The binder covered a patch of helix and adjoining loop on the regulatory protein zeste from Aphidinae, where charged and polar side chains lay beside small hydrophobic ones.

Target sequence, possibly a single domain of the protein: MSEKVIKGNPVFQADELNLLDSLLYKYRNILENKHKGAVQVAQKTKYWSIVTNEFNAASLNITRTIANLRKCWENRKNAKKAELCAEKRSRKKLAVGQKKQHVPI

Starting binder, a nanobody numbered sequentially along its chain: QVQLQESGGGLVQAGGSLRLSCAASGSGFRILSMGWYRQAPGKEREFVAGISSGGRIHYADSVKGRFTISRDNDTVYLQMNSLKPEDTAVYYCAAATLDLLPGGTIRRYWGQGTQVTVSS

A model of the two together, with the target as the first chain:
Amino acid sequence: MSEKVIKGNPVFQADELNLLDSLLYKYRNILENKHKGAVQVAQKTKYWSIVTNEFNAASLNITRTIANLRKCWENRKNAKKAELCAEKRSRKKLAVGQKKQHVPI
Amino acid sequence: QVQLQESGGGLVQAGGSLRLSCAASGSGFRILSMGWYRQAPGKEREFVAGISSGGRIHYADSVKGRFTISRDNDTVYLQMNSLKPEDTAVYYCAAATLDLLPGGTIRRYWGQGTQVTVSS
């Protein structure tokens, strides 16, 4: 489709994130397959194209690329992983909250 | 199959008004969003206004305050006020649909377009 596209990759709005989450869940059996064979890679590529086509069909004023959507998904996973790591580190500090002690000579 | 039928285009003097309508017809789908795009001669098609699922409304900066989009069931309207020669274009209706069958696919459909010409 030849249409004027908004330049850049604007910040994803909440309704866009909800839509993306729904599409990724719908196709999760293909997209989250951990196998790395050539057939599975080809299927993932095909289904990322399907997700992107459906996303852009529903989105009105912004057209996103496959790369934009995959990066959005990776960024969300990385942010969640970083959040969980920070919480684990904070809990470890609280659990080991031993004060420094002087050793007498 | 979804069909979109536009109406309401025409010739109007600058400063005038037009109201576009687009009705979706067919069976086996639910309309998620509807909107309007336009294409001037020699230019790429551009977004004008849209209503997403849930009723959120979006406008292109160039039409804010002059155009009003509204929707009633499977019909979308575009009230165009304070028209300028720069608004001259073919206006296309678009709709995003969800097939009602299990595992339904989201698709976008386009109307055939309606000419809007704004003379100075």

Every structure and every effect on binding described here came from computation, not from experiment. Each step was compared with the reference, meaning the best design up to that point.

## Step 1: S33T

After S33T, the binder was predicted to hold the target about as tightly as the reference did. In CDR1, Ser33 had hydrogen-bonded to the backbone of target Ala58 and rested against Leu60. Threonine kept only the Leu60 contact, while binder His58 also reached that leucine, perhaps compensating. The replacement was not kept.

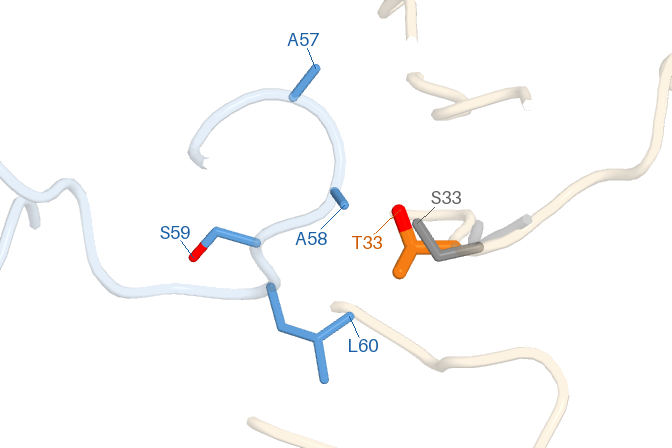
S33T beside target Ala58 and Leu60, with the old side chain in gray, the new one in orange and target residues in blue. The close-ups each come from a single predicted structure, whose polar contacts are dashed; only those that persist from model to model count as bonds in the text.

## Step 2: H58D

H58D was flagged as a possible gain in predicted affinity. In CDR2, the smaller, negatively charged aspartate lay against target Asn61 just as histidine had, and binder Ile106 lost its contact with target Ala58. These contacts did not explain the gain. This design became the reference.

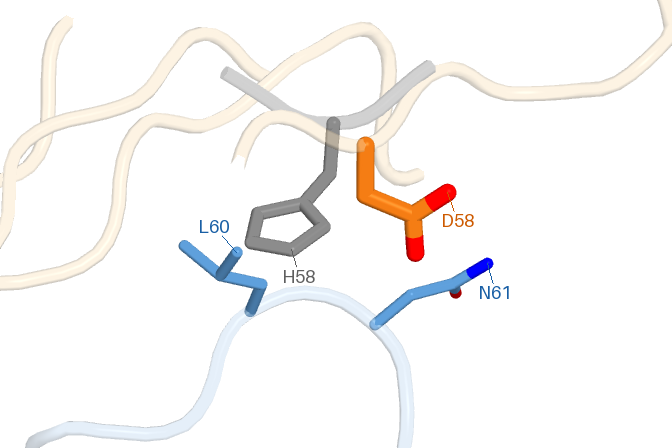
H58D beside target Leu60 and Asn61.

## Step 3: R56Q+R108W

The computed binding call for R56Q+R108W was a large loss. Arg56 in CDR2 had touched target Gln13 and formed a salt bridge with Asp15. Arg108 in CDR3 had hydrogen-bonded to the backbone of target Asn56, Ala57 and Ser59. The variant could not be placed reliably on the target, and either replacement might have been responsible.

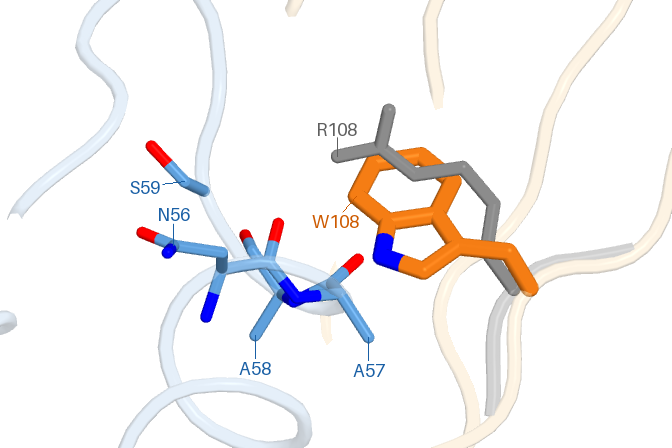
R108W, laid onto the reference pose, near target Asn56, Ala57 and Ser59.

## Step 4: R56S+R107G

Carrying R56S+R107G, the binder was severely impaired in predicted binding, and its position became uncertain. Arg107 in CDR3 had only grazed target Ala57, which made the removal of Arg56's charge a plausible cause. Glycine could also have loosened the loop, however.

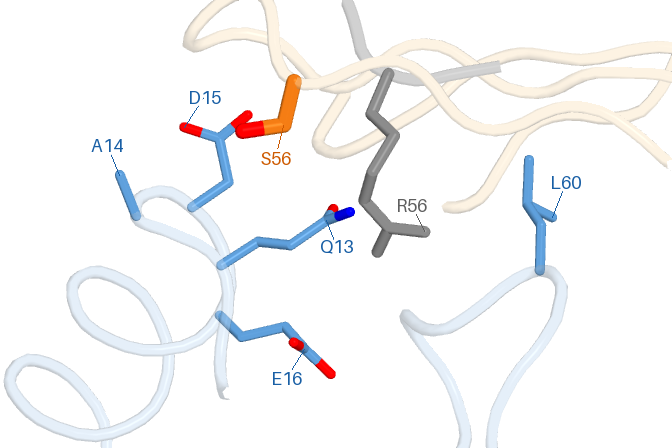
R56S near target Gln13 and Asp15.

## Step 5: R56L+R107K

After R56L+R107K, the binder was expected to grip more loosely than the reference. Lys107 brushed target Ala57 as arginine had, but Leu56 could form no salt bridge and hardly reached target Asp15. Binder Ser52 also lost its hydrogen bond to Asp15. Leaving that acid without partners probably outweighed Ile106's new packing against target Ala57 and Ala58.

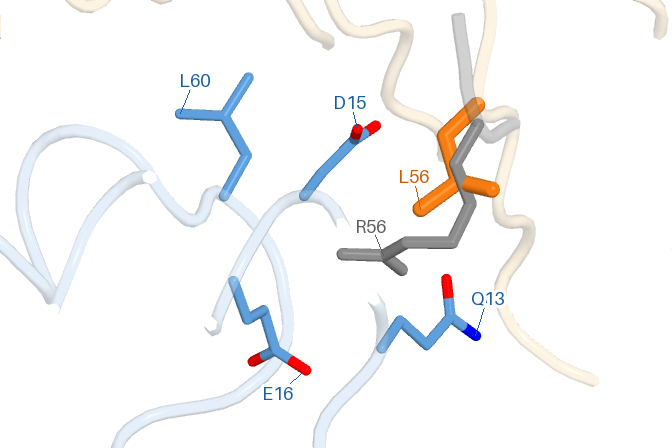
R56L near target Gln13 and Asp15.

## Step 6: R56K+R108L

R56K+R108L raised a flag for a possible large loss of computed affinity, with no dependable binding geometry. Lysine preserved the charge that had faced target Asp15, though on a shorter side chain. Leucine had no side-chain donors to replace Arg108's hydrogen bonds to the target backbone. The two effects could not be separated.

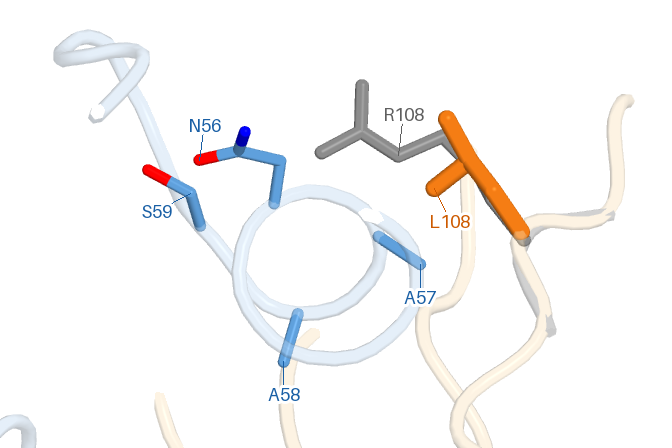
R108L, laid onto the reference pose, near target Asn56, Ala57 and Ser59.

## Step 7: G104Y

For G104Y, the predicted call was a large loss of binding. The backbone hydrogen bond from this CDR3 position to target Lys26 survived, but neighboring Thr105 no longer rested on target Glu54. A bulky ring in place of flexible glycine may have strained the loop, although the contacts changed little for so large an effect.

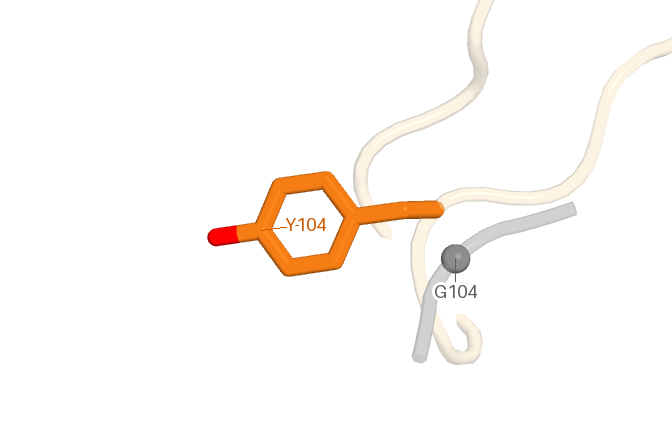
G104Y, with no target residue close enough to be drawn.

## Step 8: R56H+G104Y

With R56H+G104Y, modelled binding was far weaker than the reference's, and no trustworthy complex emerged. Histidine, short and mostly neutral, seemed a poor partner for target Asp15. Since G104Y had been very costly alone, this step said little about His56 itself.

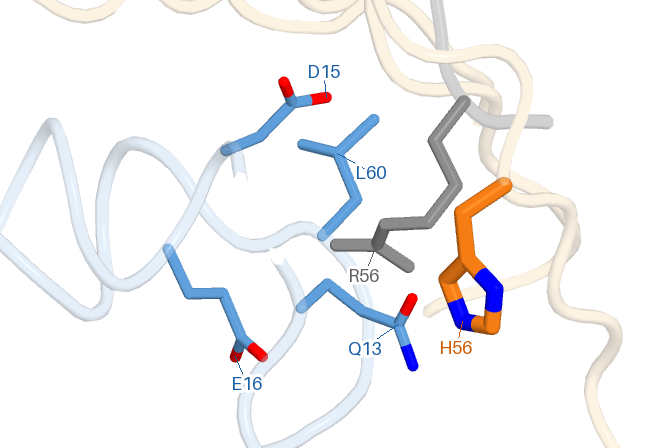
R56H near target Gln13 and Asp15.

## Step 9: R108W

After R108W, the binder was predicted to hold on far more loosely and could not be docked with confidence. This isolated one replacement from step 3 and showed that it sufficed for a large loss. Arginine's flexible, donor-rich side chain had engaged the backbone of target Asn56, Ala57 and Ser59, which a rigid indole with a single donor presumably could not do.

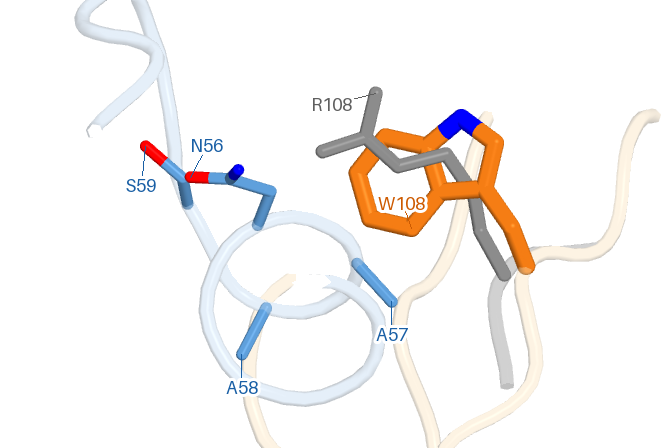
R108W, laid onto the reference pose, beside the target stretch from Asn56 to Ser59.

## Step 10: G50W+R56H

The flag on G50W+R56H was a possible steep drop in predicted affinity, and the binder's placement was unresolved. Gly50 in CDR2 had lain at the edge of contact with target Leu60, so tryptophan may have crowded that spot. Losing Arg56's salt bridge to target Asp15 was an equally reasonable explanation.

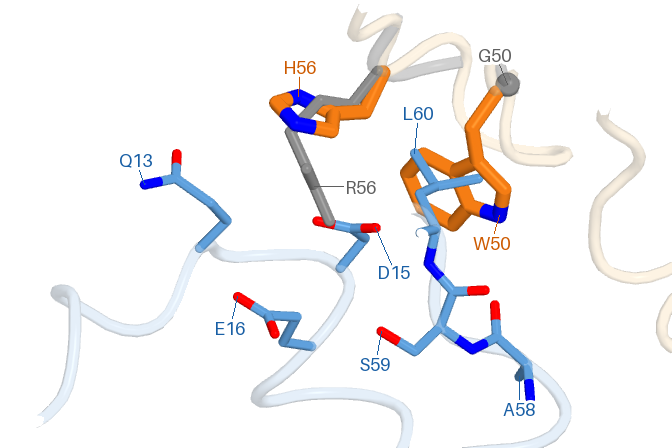
G50W+R56H, laid onto the reference pose, near target Gln13, Asp15 and Leu60.

## Step 11: S33T+D58E

The modelled binding call for S33T+D58E was a gain. This time Thr33 kept the hydrogen bond to the backbone of target Ala58 and packed against both Ala58 and Leu60. The longer Glu58 reached target Leu60 and hydrogen-bonded to the Asn61 backbone. Binder Ser52 and Arg108 lost hydrogen bonds to target Asp15 and Asn56, respectively.

Closer packing around Leu60 may have helped. S33T had been neutral in the starting design, but neither replacement was tested alone in this background. Both passed into the new reference.

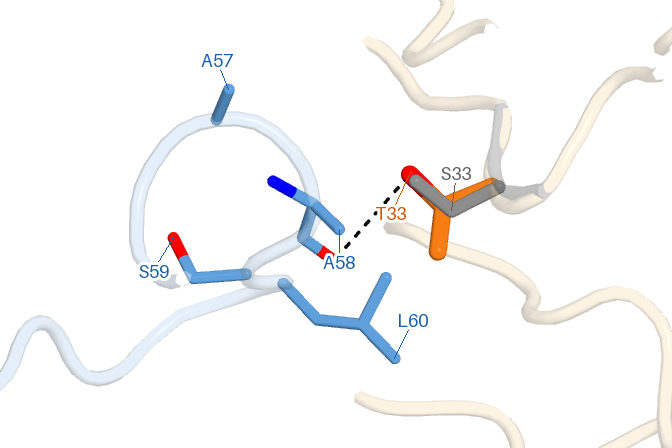
S33T beside target Ala58 and Leu60.

## Step 12: I51W+R56Q

Carrying I51W+R56Q, the binder was impaired in predicted binding. Trp51 in CDR2 only skimmed target Leu60, like isoleucine before it, while neutral Gln56 gave up the Gln13 contact and the Asp15 salt bridge. Binder Glu58 lost its bond to target Asn61, although Arg108 regained one to Asn56. The missing salt bridge was a likely contributor.

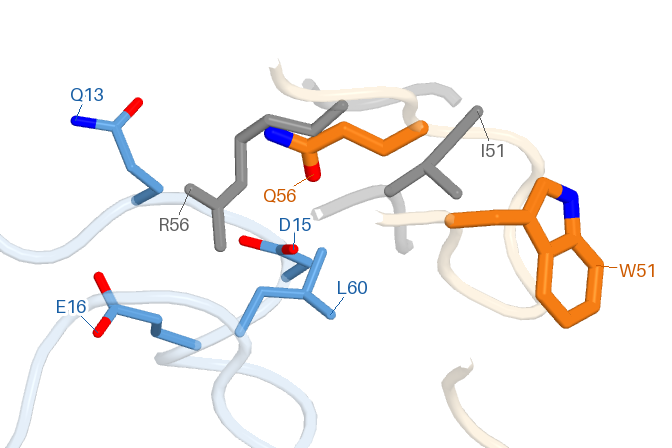
I51W+R56Q near target Gln13, Asp15 and Leu60.

## Step 13: S52T+E58D

After S52T+E58D, the computed hold on the target was about as tight as the reference's. In CDR2, Thr52 hydrogen-bonded to target Asp15 and packed against Leu60, both of which serine had scarcely reached. Asp58 kept the Leu60 contact but lacked glutamate's bond to the Asn61 backbone. The changes may have cancelled, and the reference stayed.

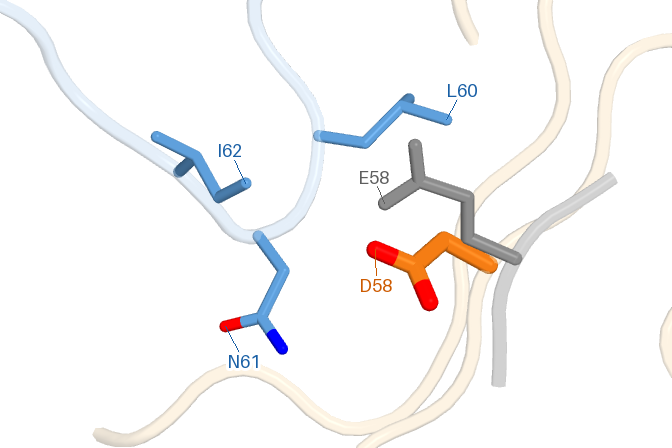
E58D beside target Leu60 and Asn61.

## Step 14: S52M+G104A

S52M+G104A was flagged as probably leaving predicted affinity unchanged, and was not kept. Met52 settled against target Leu60 and Asn61, while binder Glu58 lost its contacts with both. Binder Tyr37 gained packing on target Leu60, Arg45 on Met1, and Arg108 formed a salt bridge with Glu3.

Ala104 retained the backbone bond to target Lys26. Binder Thr105 again left target Glu54, so that lost contact alone was unlikely to explain tyrosine's cost in step 7.

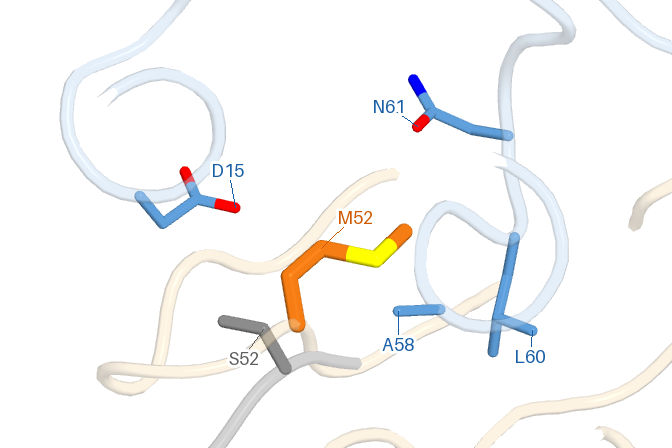
S52M near target Asp15, Leu60 and Asn61.

## Step 15: I106P+R108D

The call on I106P+R108D was a large predicted loss, with no credible arrangement of the complex. Ile106 in CDR3 had packed on target Glu54 and hydrogen-bonded to it through the backbone. Proline lacks a backbone NH and restricts loop shape, while aspartate reversed Arg108's charge and removed its donors. Either could have disrupted the interface.

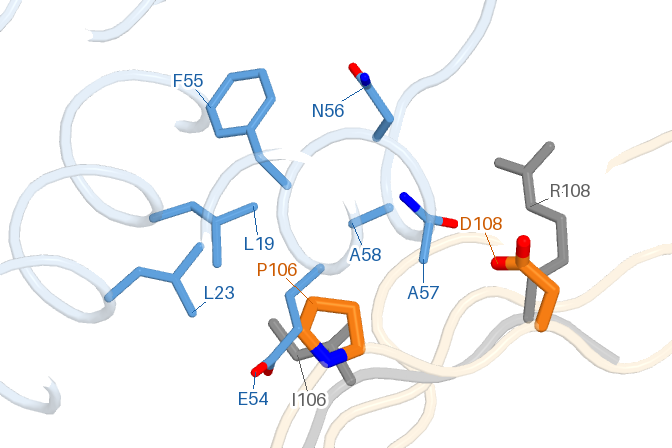
I106P+R108D, laid onto the reference pose, near target Glu54, Asn56 and Ala57.

## Step 16: A96D

With A96D, the binder was greatly weakened in modelled binding, and its location on the target was in doubt. Ala96 in CDR3 had sat against target Ala58. Aspartate probably forced extra bulk and an unpaired charge into this small nonpolar contact.

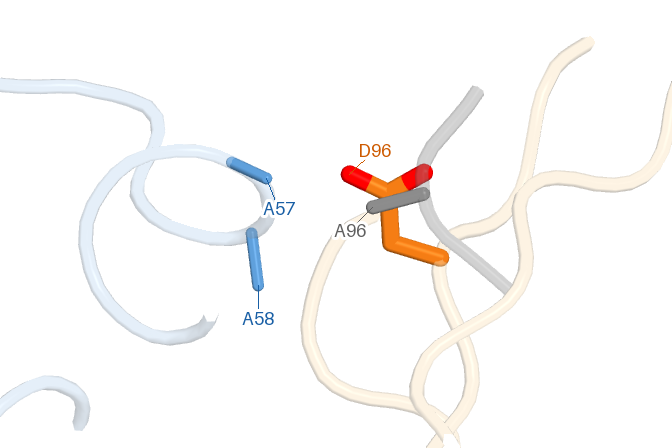
A96D beside target Ala57 and Ala58.

## Step 17: R56K

After R56K, the binder was expected to hold the target far more loosely than the reference did. Lysine made only marginal contact with target Asp15 and Leu60, losing both the salt bridge and the packing on Gln13. Positive charge alone was therefore insufficient, suggesting that arginine's reach and forked guanidinium group mattered.

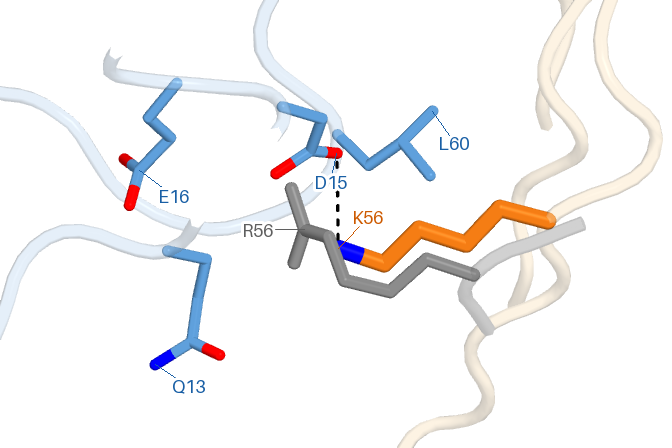
R56K near target Gln13, Asp15 and Leu60.

## Step 18: E58D+I106V

E58D+I106V drew a flag for a possible gain in predicted affinity. Asp58 packed against target Leu60 and Asn61 without glutamate's backbone bond, and the smaller Val106 preserved both interactions with target Glu54. Binder Leu32 newly touched target Ala58 and Arg56 reached Leu60, while framework Tyr37 lost its bond to the Leu60 backbone. The binder may have seated more snugly, but neither replacement could take sole credit. Both were kept.

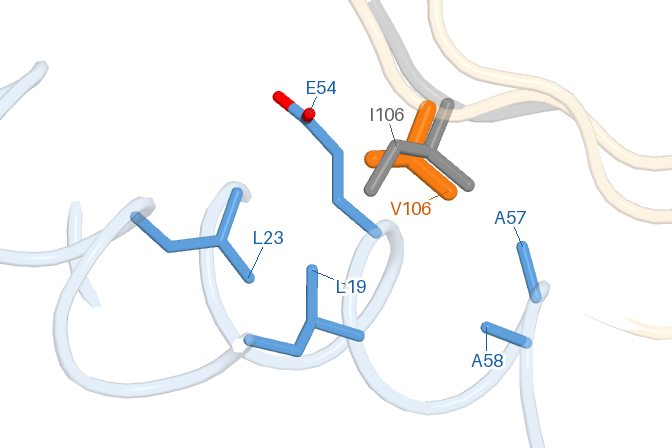
I106V near target Glu54, Ala57 and Ala58.

## What the predictions favored

The best design came from step 18 and differed from the start by S33T+H58D+I106V. Its predicted binding was far better than the starting binder's, and its interface was modelled with confidence.

Final sequence: QVQLQESGGGLVQAGGSLRLSCAASGSGFRILTMGWYRQAPGKEREFVAGISSGGRIDYADSVKGRFTISRDNDTVYLQMNSLKPEDTAVYYCAAATLDLLPGGTVRRYWGQGTQVTVSS

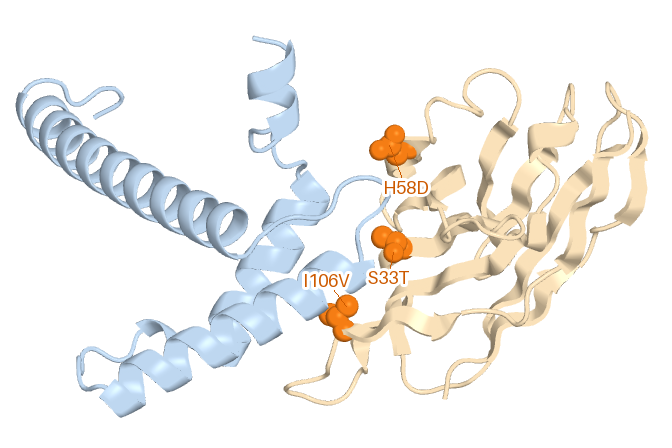
The final complex, with the target in pale blue, the binder in pale orange and the side chains that differ from the start as orange spheres.

The predictions favored two arginines on the binder: Arg56 to pair with target Asp15, and Arg108 to hydrogen-bond to the backbone of target Ala57 and Ser59. Every variant that replaced either fared worse, though only R56K and R108W were tested alone.

Target Ala58, Leu60 and Asn61 formed the main packing surface, covered by binder Leu32, Thr33, Phe47, Asp58 and Ala96. The models favored a small hydroxyl-bearing residue at binder position 33, a small nonpolar one at 96 and an acid at 58, with no settled preference between aspartate and glutamate. In CDR3, they favored a small residue at 104 and a branched hydrophobic one at 106, with backbone bonds to target Lys26 and Glu54 intact.

The changes to avoid were substitution of either arginine, a bulky ring at 104 and a negative charge at 96. Tryptophan at 50 or 51 and proline at 106 remained suspect, having appeared only alongside the loss of a key arginine.